Substitutions in a minibinder against a MarR-type helix-turn-helix domain

A tyrosine sits on one helix of this target, a turn away from an arginine, offering a binder both a ring to lean against and a hydroxyl for hydrogen bonding. The target is an HTH MarR-type domain-containing protein from Bacteroidota, possibly just one domain of it, and the binder is a helical miniprotein of 92 residues. All structures and effects on binding here come from computational prediction, not from measurement.

Target sequence: MRLKYVEEVRAFSRFYTVFSGILNKHFLKSKYTLVETRVMHSAYIKDGVMPSEIVTILNIDKSYLSRILTSLEKRKVIEKIESKKDGRSVNIRITNFGRHEFEKLTKASNKEVEGLLVNLTDAECERLVKKMHEIKELLEASRSAQPVRSLKQR

Starting binder: HKKKKDDDDEEEFEELLSELESELEEIVEEARHAANHQEALILQDEFHKKLIEGYELVDEHAKDHNIKEQRKRIYKLGEKYHDKFKKIFLKL

At the start, the binder's second helix runs past target Ser13, Thr33, Val35, Asn59 and Tyr64. Its third helix lies along target Leu23, Lys25, Leu28 and Lys29, and its C-terminus reaches target Arg10. Every substitution is in the binder, and each mutant is built from and compared with the working design, the best one so far.

Mutant 1. What His48→Asn is predicted to produce is essentially unaltered binding. On the second helix, the histidine lies against target Phe27, Ser30 and Thr33 and hydrogen-bonds to the backbone of Phe27 and Ser30. The smaller asparagine keeps only Thr33. Elsewhere, binder Leu51 and Tyr55 engage target Leu28 as binder Phe47 lets go, and binder Glu79 forms a salt bridge with target Lys25, which may offset the loss. His48 stays.

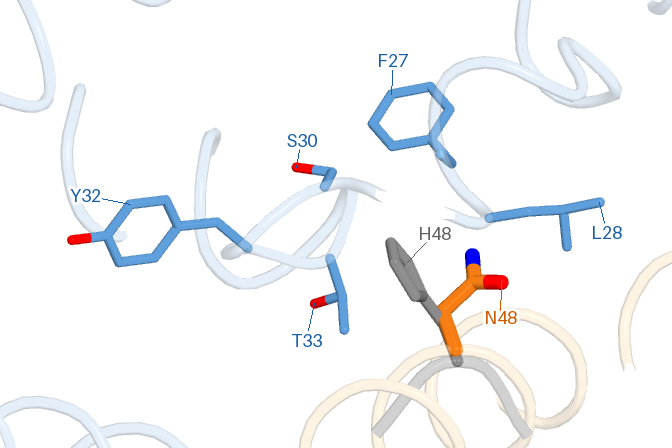
His48→Asn near target Phe27, Ser30 and Thr33, with the old side chain in gray, the new one in orange and target residues in blue. These views use one predicted model apiece and draw its polar contacts as dashes; the description keeps to bonds found in a majority of the models.

Mutant 2. The Asp45→Lys variant's modelled grip on the target is far looser than before. The aspartate, midway along the second helix, hydrogen-bonds to the side chains of target Thr33 and Tyr64 and to the backbone of Leu34 and Val35. With lysine, the binder has no reliable placement on the target. Backbone NH groups suit a short hydrogen-bond acceptor, so a long, positive donor is probably a poor match in both size and chemistry. The substitution is dropped.

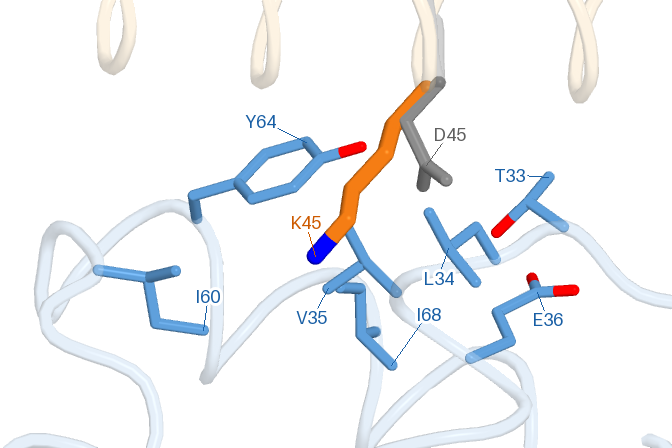
Asp45→Lys laid onto the earlier design's pose, among target Thr33, Leu34, Val35 and Tyr64.

Mutant 3. The Asn36→Asp variant is expected to bind about as well as the working design. Neither residue makes lasting contact with the target from this loop just before the second helix, so the added charge has no evident partner. Hydrogen bonds from binder His37 to target Ser13 and from the binder Lys91 backbone to target Arg10 disappear at no apparent cost. Asn36 is retained.

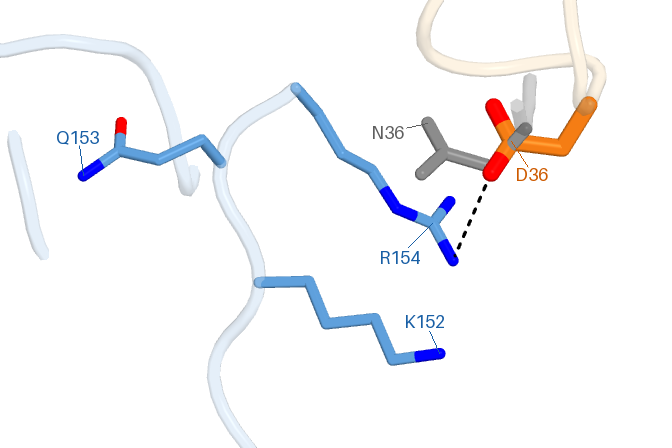
Asn36→Asp with target Lys152, Gln153 and Arg154.

Mutant 4. The predicted effect of Lys49→Arg is that binding gets stronger. The lysine, on the second helix, only grazes target Thr33 and Glu36, whereas arginine settles against target Thr33 and Tyr64. Its broad, flat guanidinium group is well suited to lying against an aromatic ring, and that plausibly outweighs the positive charge of target Arg67 nearby. Arg49 enters the working design.

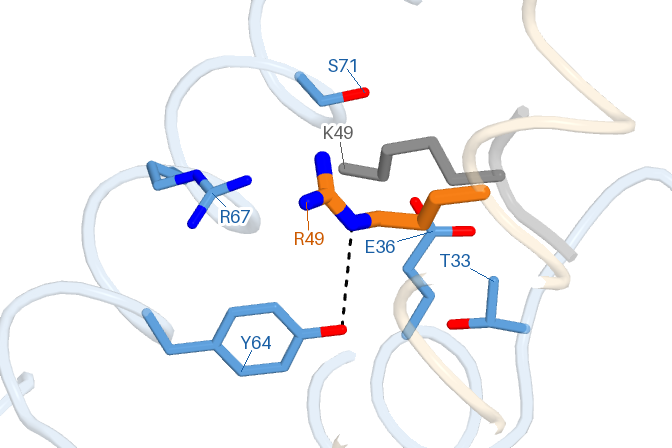
Lys49→Arg among target Thr33, Glu36, Tyr64 and Arg67.

Mutant 5. Computed for Leu41→Val, Ile42→Ala and Leu90→Val together: much weaker binding. On the second helix, Leu41 rests against target Ile22 and Ile42 against target Tyr64, while Leu90 on the third just brushes target Arg14 and Val18. The mutant yields no trustworthy complex. Each substitution shortens a nonpolar side chain, which could leave gaps at the interface or within the binder, but their shares cannot be separated. None is kept.

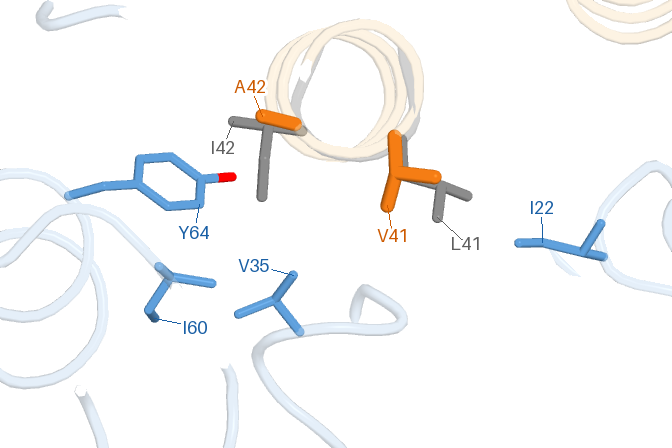
Leu41→Val and Ile42→Ala laid onto the earlier design's pose, beside target Ile22, Val35, Ile60 and Tyr64.

Mutant 6. Val28→Ala, Asp45→Ser and Lys87→Glu together produce tighter predicted binding. Binder positions 28 and 87, on the first and third helices, stay clear of the target before and after. Ser45 keeps the contact and backbone hydrogen bond with target Val35 but gives up the aspartate's bonds to Thr33, Leu34 and Tyr64. Binder Gln38 gains a bond to the target Leu58 backbone and binder His48 engages target Leu28, while binder Arg49 leaves target Thr33. A small neutral hydroxyl may be easier to bury than a carboxylate, although the two remote substitutions could also contribute. All three are carried forward.

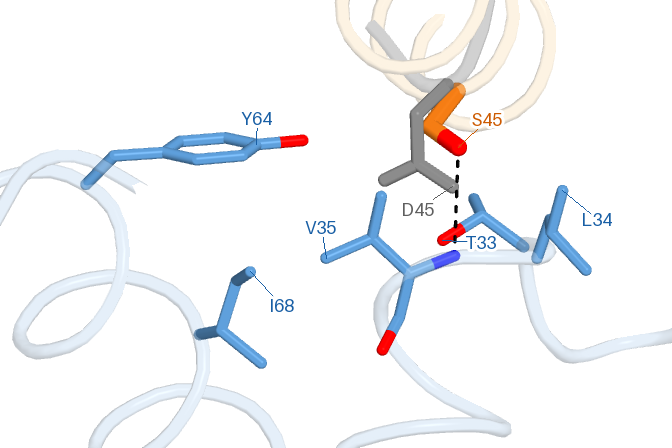
Asp45→Ser beside target Thr33, Leu34, Val35 and Tyr64.

Mutant 7. With Gln38→Glu, Tyr75→Asp and His82→Gln, the expected grip on the target is much looser. On the second helix, Gln38 bonds to the backbone of target Leu58 and Asn59; glutamate, which cannot donate to a backbone carbonyl, is left skimming Asn59 and Ile60. On the third helix, Asp75 trades the tyrosine's contact with target Leu28 and Lys29 for a salt bridge to Lys29. Gln82 keeps the histidine's bond to the target Leu23 backbone but loses touch with Lys25. Any of these losses may matter, and the set is discarded.

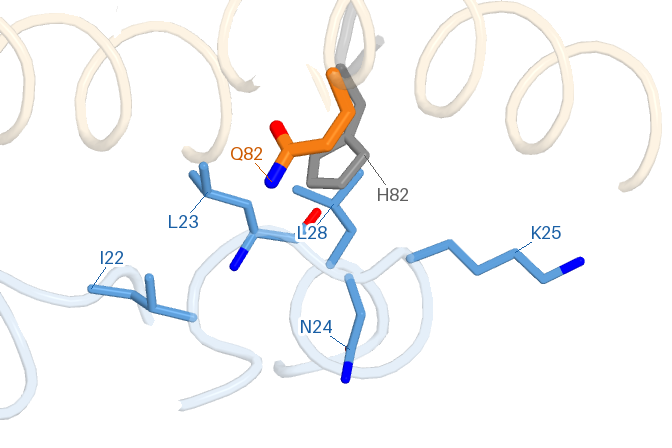
His82→Gln near target Leu23, Lys25 and Leu28.

Mutant 8. The variant with Gln44→His, Glu46→Asn and Phe89→Trp is predicted to bind less avidly than the working design. On the second helix, His44 is as marginal as the glutamine was near target Leu28, and Asn46 hydrogen-bonds to target Tyr64, which the glutamate merely leaned on. Near the end of the third helix, Trp89 keeps the phenylalanine's contacts with target Thr17 and Leu23 and adds a hydrogen bond to Thr17. Binder Asp83 also pairs with target Lys25. These apparent gains do not explain the decline, and the working design is unchanged.

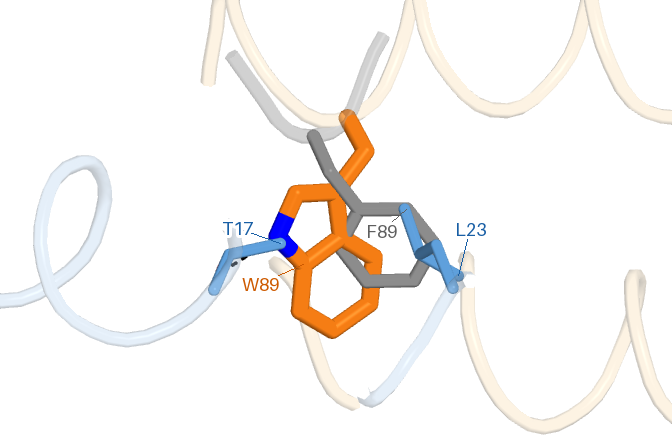
Phe89→Trp beside target Thr17 and Leu23.

Mutant 9. The predicted effect of Leu24→Ser, Gln44→Tyr and His82→Asn is stronger binding. Binder position 24, on the first helix, is off the interface either way. Where Gln44 hardly reached target Leu28 and Leu34, the tyrosine lies against target Leu23. Asn82 gives up the histidine's close fit with that leucine but preserves the hydrogen bond to its backbone and the contacts with target Lys25 and Leu28. An aromatic ring covering a nonpolar side chain is a plausible source of the gain, though no substitution is tested alone. All three join the working design.

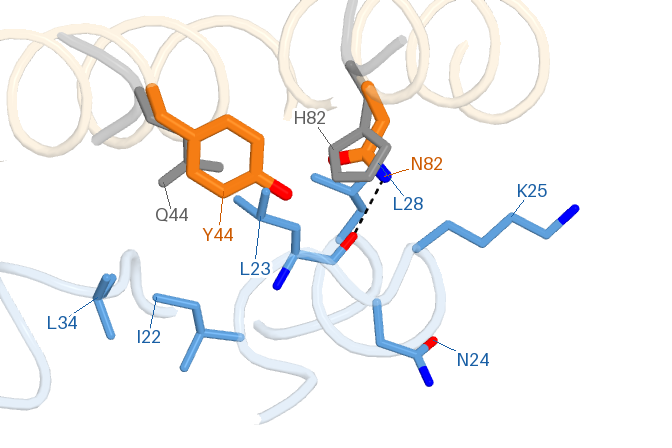
Gln44→Tyr and His82→Asn around target Leu23, Lys25, Leu28 and Leu34.

Mutant 10. Computed for His37→Phe: far weaker binding to the target. At the start of the second helix, the histidine fits against target Ser13, Arg14 and Thr17, and phenylalanine retains only Thr17. Contacts shift elsewhere too: binder His48 moves its backbone bond from target Leu28 to Phe27, and binder Asn82 loses target Lys25. This polar patch seems to prefer a compact ring bearing nitrogens to a larger hydrocarbon one. His37 stays.

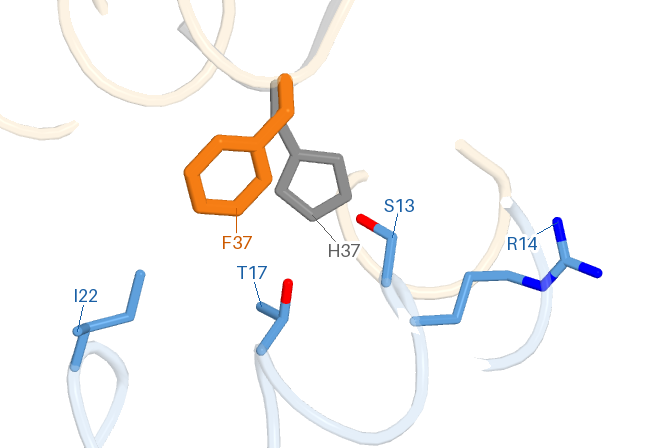
His37→Phe against target Ser13, Arg14 and Thr17.

Mutant 11. What Gly78→Gln produces, by prediction, is much weaker binding. The third-helix glycine lies at the edge of contact with target Leu28, and glutamine reaches that leucine directly. However, binder Tyr75 loses its hold on target Lys25 and Lys29, and binder Glu79 no longer rests against Lys25. The added side chain probably props the helix away from the target, a cost that new contacts from binder Tyr44 and Leu90 do not repay. Gly78 remains.

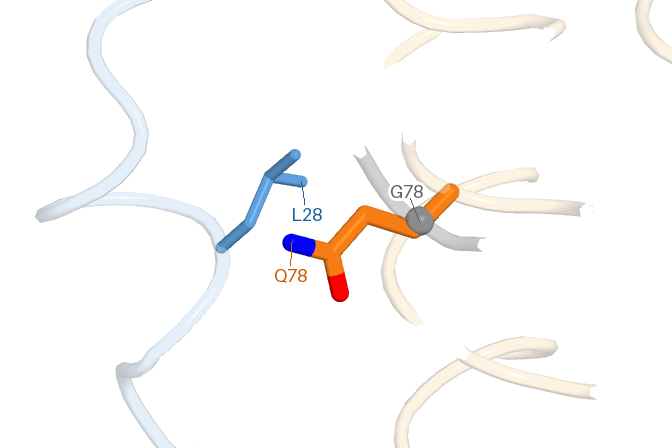
Gly78→Gln next to target Leu28.

Mutant 12. With His37→Asn, Phe47→Ile and Tyr75→Thr, the computed grip is far looser than before. Each swaps a ring for a smaller side chain, and each loses its target partners: Ser13, Arg14 and Thr17 for position 37, Leu28 for position 47, and Lys25 and Lys29 for position 75. Binder Leu51 also leaves target Leu28, and binder Glu79 loses its salt bridge to target Lys25. The replacements appear to lack the necessary reach, though no single one can be blamed. All are dropped.

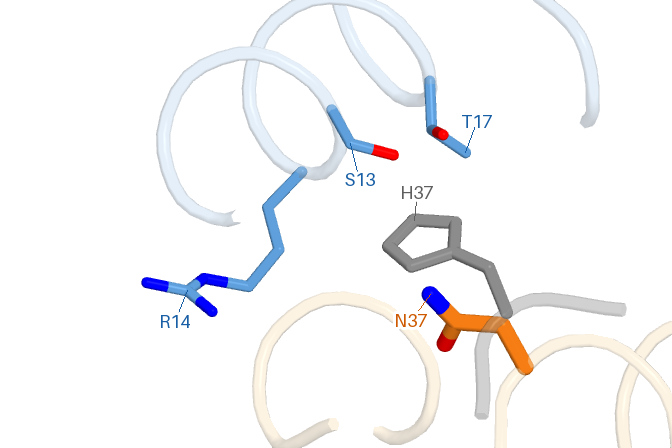
His37→Asn near target Ser13, Arg14 and Thr17.

Mutant 13. The Tyr55→Phe variant is expected to bind about as avidly as the working design. From the second helix, either ring makes only glancing contact with target Leu28, so the hydroxyl seems dispensable. The salt bridge between binder Glu79 and target Lys25 disappears with little effect. Tyr55 is left in place.

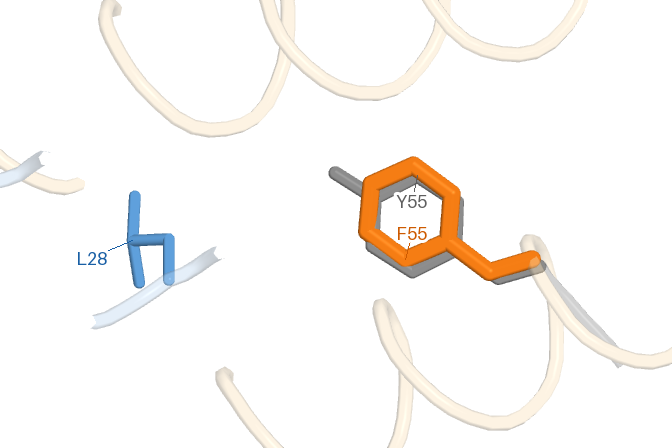
Tyr55→Phe near target Leu28.

Mutant 14. The modelled effect of Tyr44→Leu, Ser45→Asp and Tyr55→Leu is that binding gets much weaker. Leu44 still meets target Leu23, Leu55 makes fuller contact with target Leu28, and Asp45 restores the original hydrogen bonds to target Thr33, Leu34, Val35 and Tyr64. Farther up the same helix, binder His37 loses target Ser13 and Arg14, and binder Gln38 loses the bond to target Leu58 that arrived in mutant 6. The helix may sit less favorably despite its richer local bonding, but the cause is not isolated. The set is not adopted.

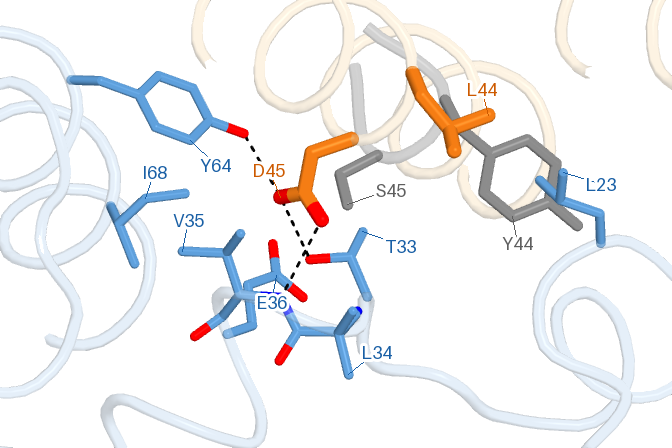
Tyr44→Leu and Ser45→Asp with target Leu23, Thr33, Val35 and Tyr64.

Mutant 15. Computed for Glu46→Ile: practically unaltered binding. The second-helix glutamate is by now only loosely near target Tyr64 and Arg67, while isoleucine rests against Tyr64 and the target's terminal Arg154. Binder Glu30 also pairs with Arg154, and binder Arg49 bonds to the target Lys31 backbone. A chain end is often mobile, so contacts there may be worth little. Glu46 stays.

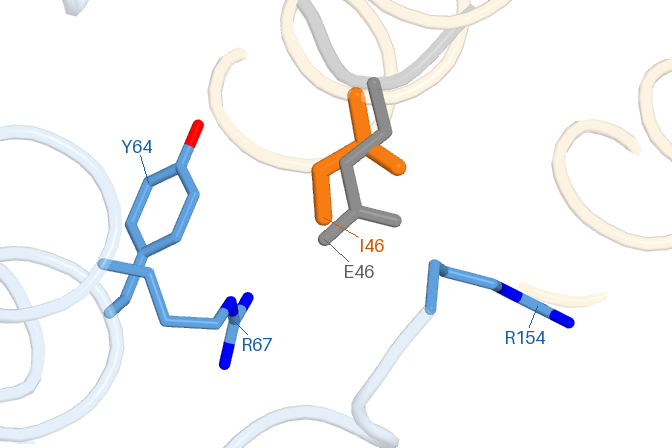
Glu46→Ile among target Tyr64, Arg67 and Arg154.

The best design overall is mutant 9, which carries Leu24→Ser, Val28→Ala, Gln44→Tyr, Asp45→Ser, Lys49→Arg, His82→Asn and Lys87→Glu. It is predicted to bind far better than the starting design, and its interface is modelled with confidence.

Final binder: HKKKKDDDDEEEFEELLSELESESEEIAEEARHAANHQEALILYSEFHRKLIEGYELVDEHAKDHNIKEQRKRIYKLGEKYNDKFKEIFLKL

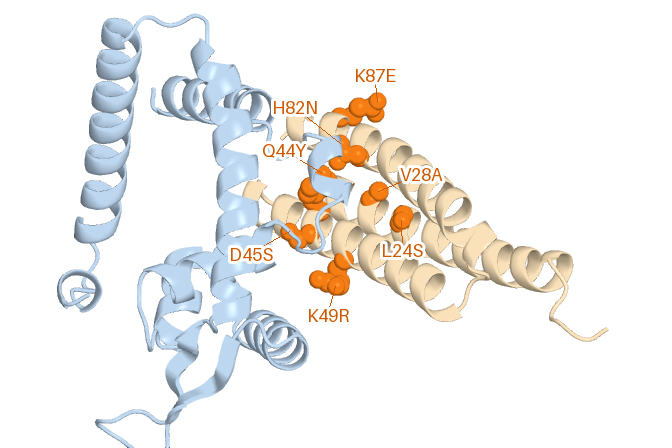
The whole final complex, with the target in pale blue, the binder in pale orange and side chains that differ from the start as orange spheres.

The predictions favor a binder that covers target Leu23 and Leu28 with aromatic and nonpolar side chains: Tyr44 and Phe89 at the former, Phe47 and Leu51 at the latter. They favor a glycine at binder position 78, which seems to let Tyr75 reach target Lys25 and Lys29. The polar patch at target Ser13, Arg14 and Thr17 is best served by binder His37, and target Ile60 and Tyr64 are met by binder Ile42.

Target backbone is the other recurring partner. The favored design addresses it with neutral polar groups: Gln38 at target Leu58 and Asn59, a small Ser45 at target Val35, and Asn82 at target Leu23. Arginine is preferred to lysine at binder position 49, where it ends up paired with target Glu36 despite target Arg75 nearby. Binder positions 36, 46, 48 and 55 tolerate the single substitutions tried.

The clearest things to avoid, by these predictions, are lysine at binder position 45, phenylalanine at 37 and glutamine at 78. Shrinking several interface side chains at once is also disfavored, and an extra hydrogen bond or salt bridge does not by itself signal tighter predicted binding.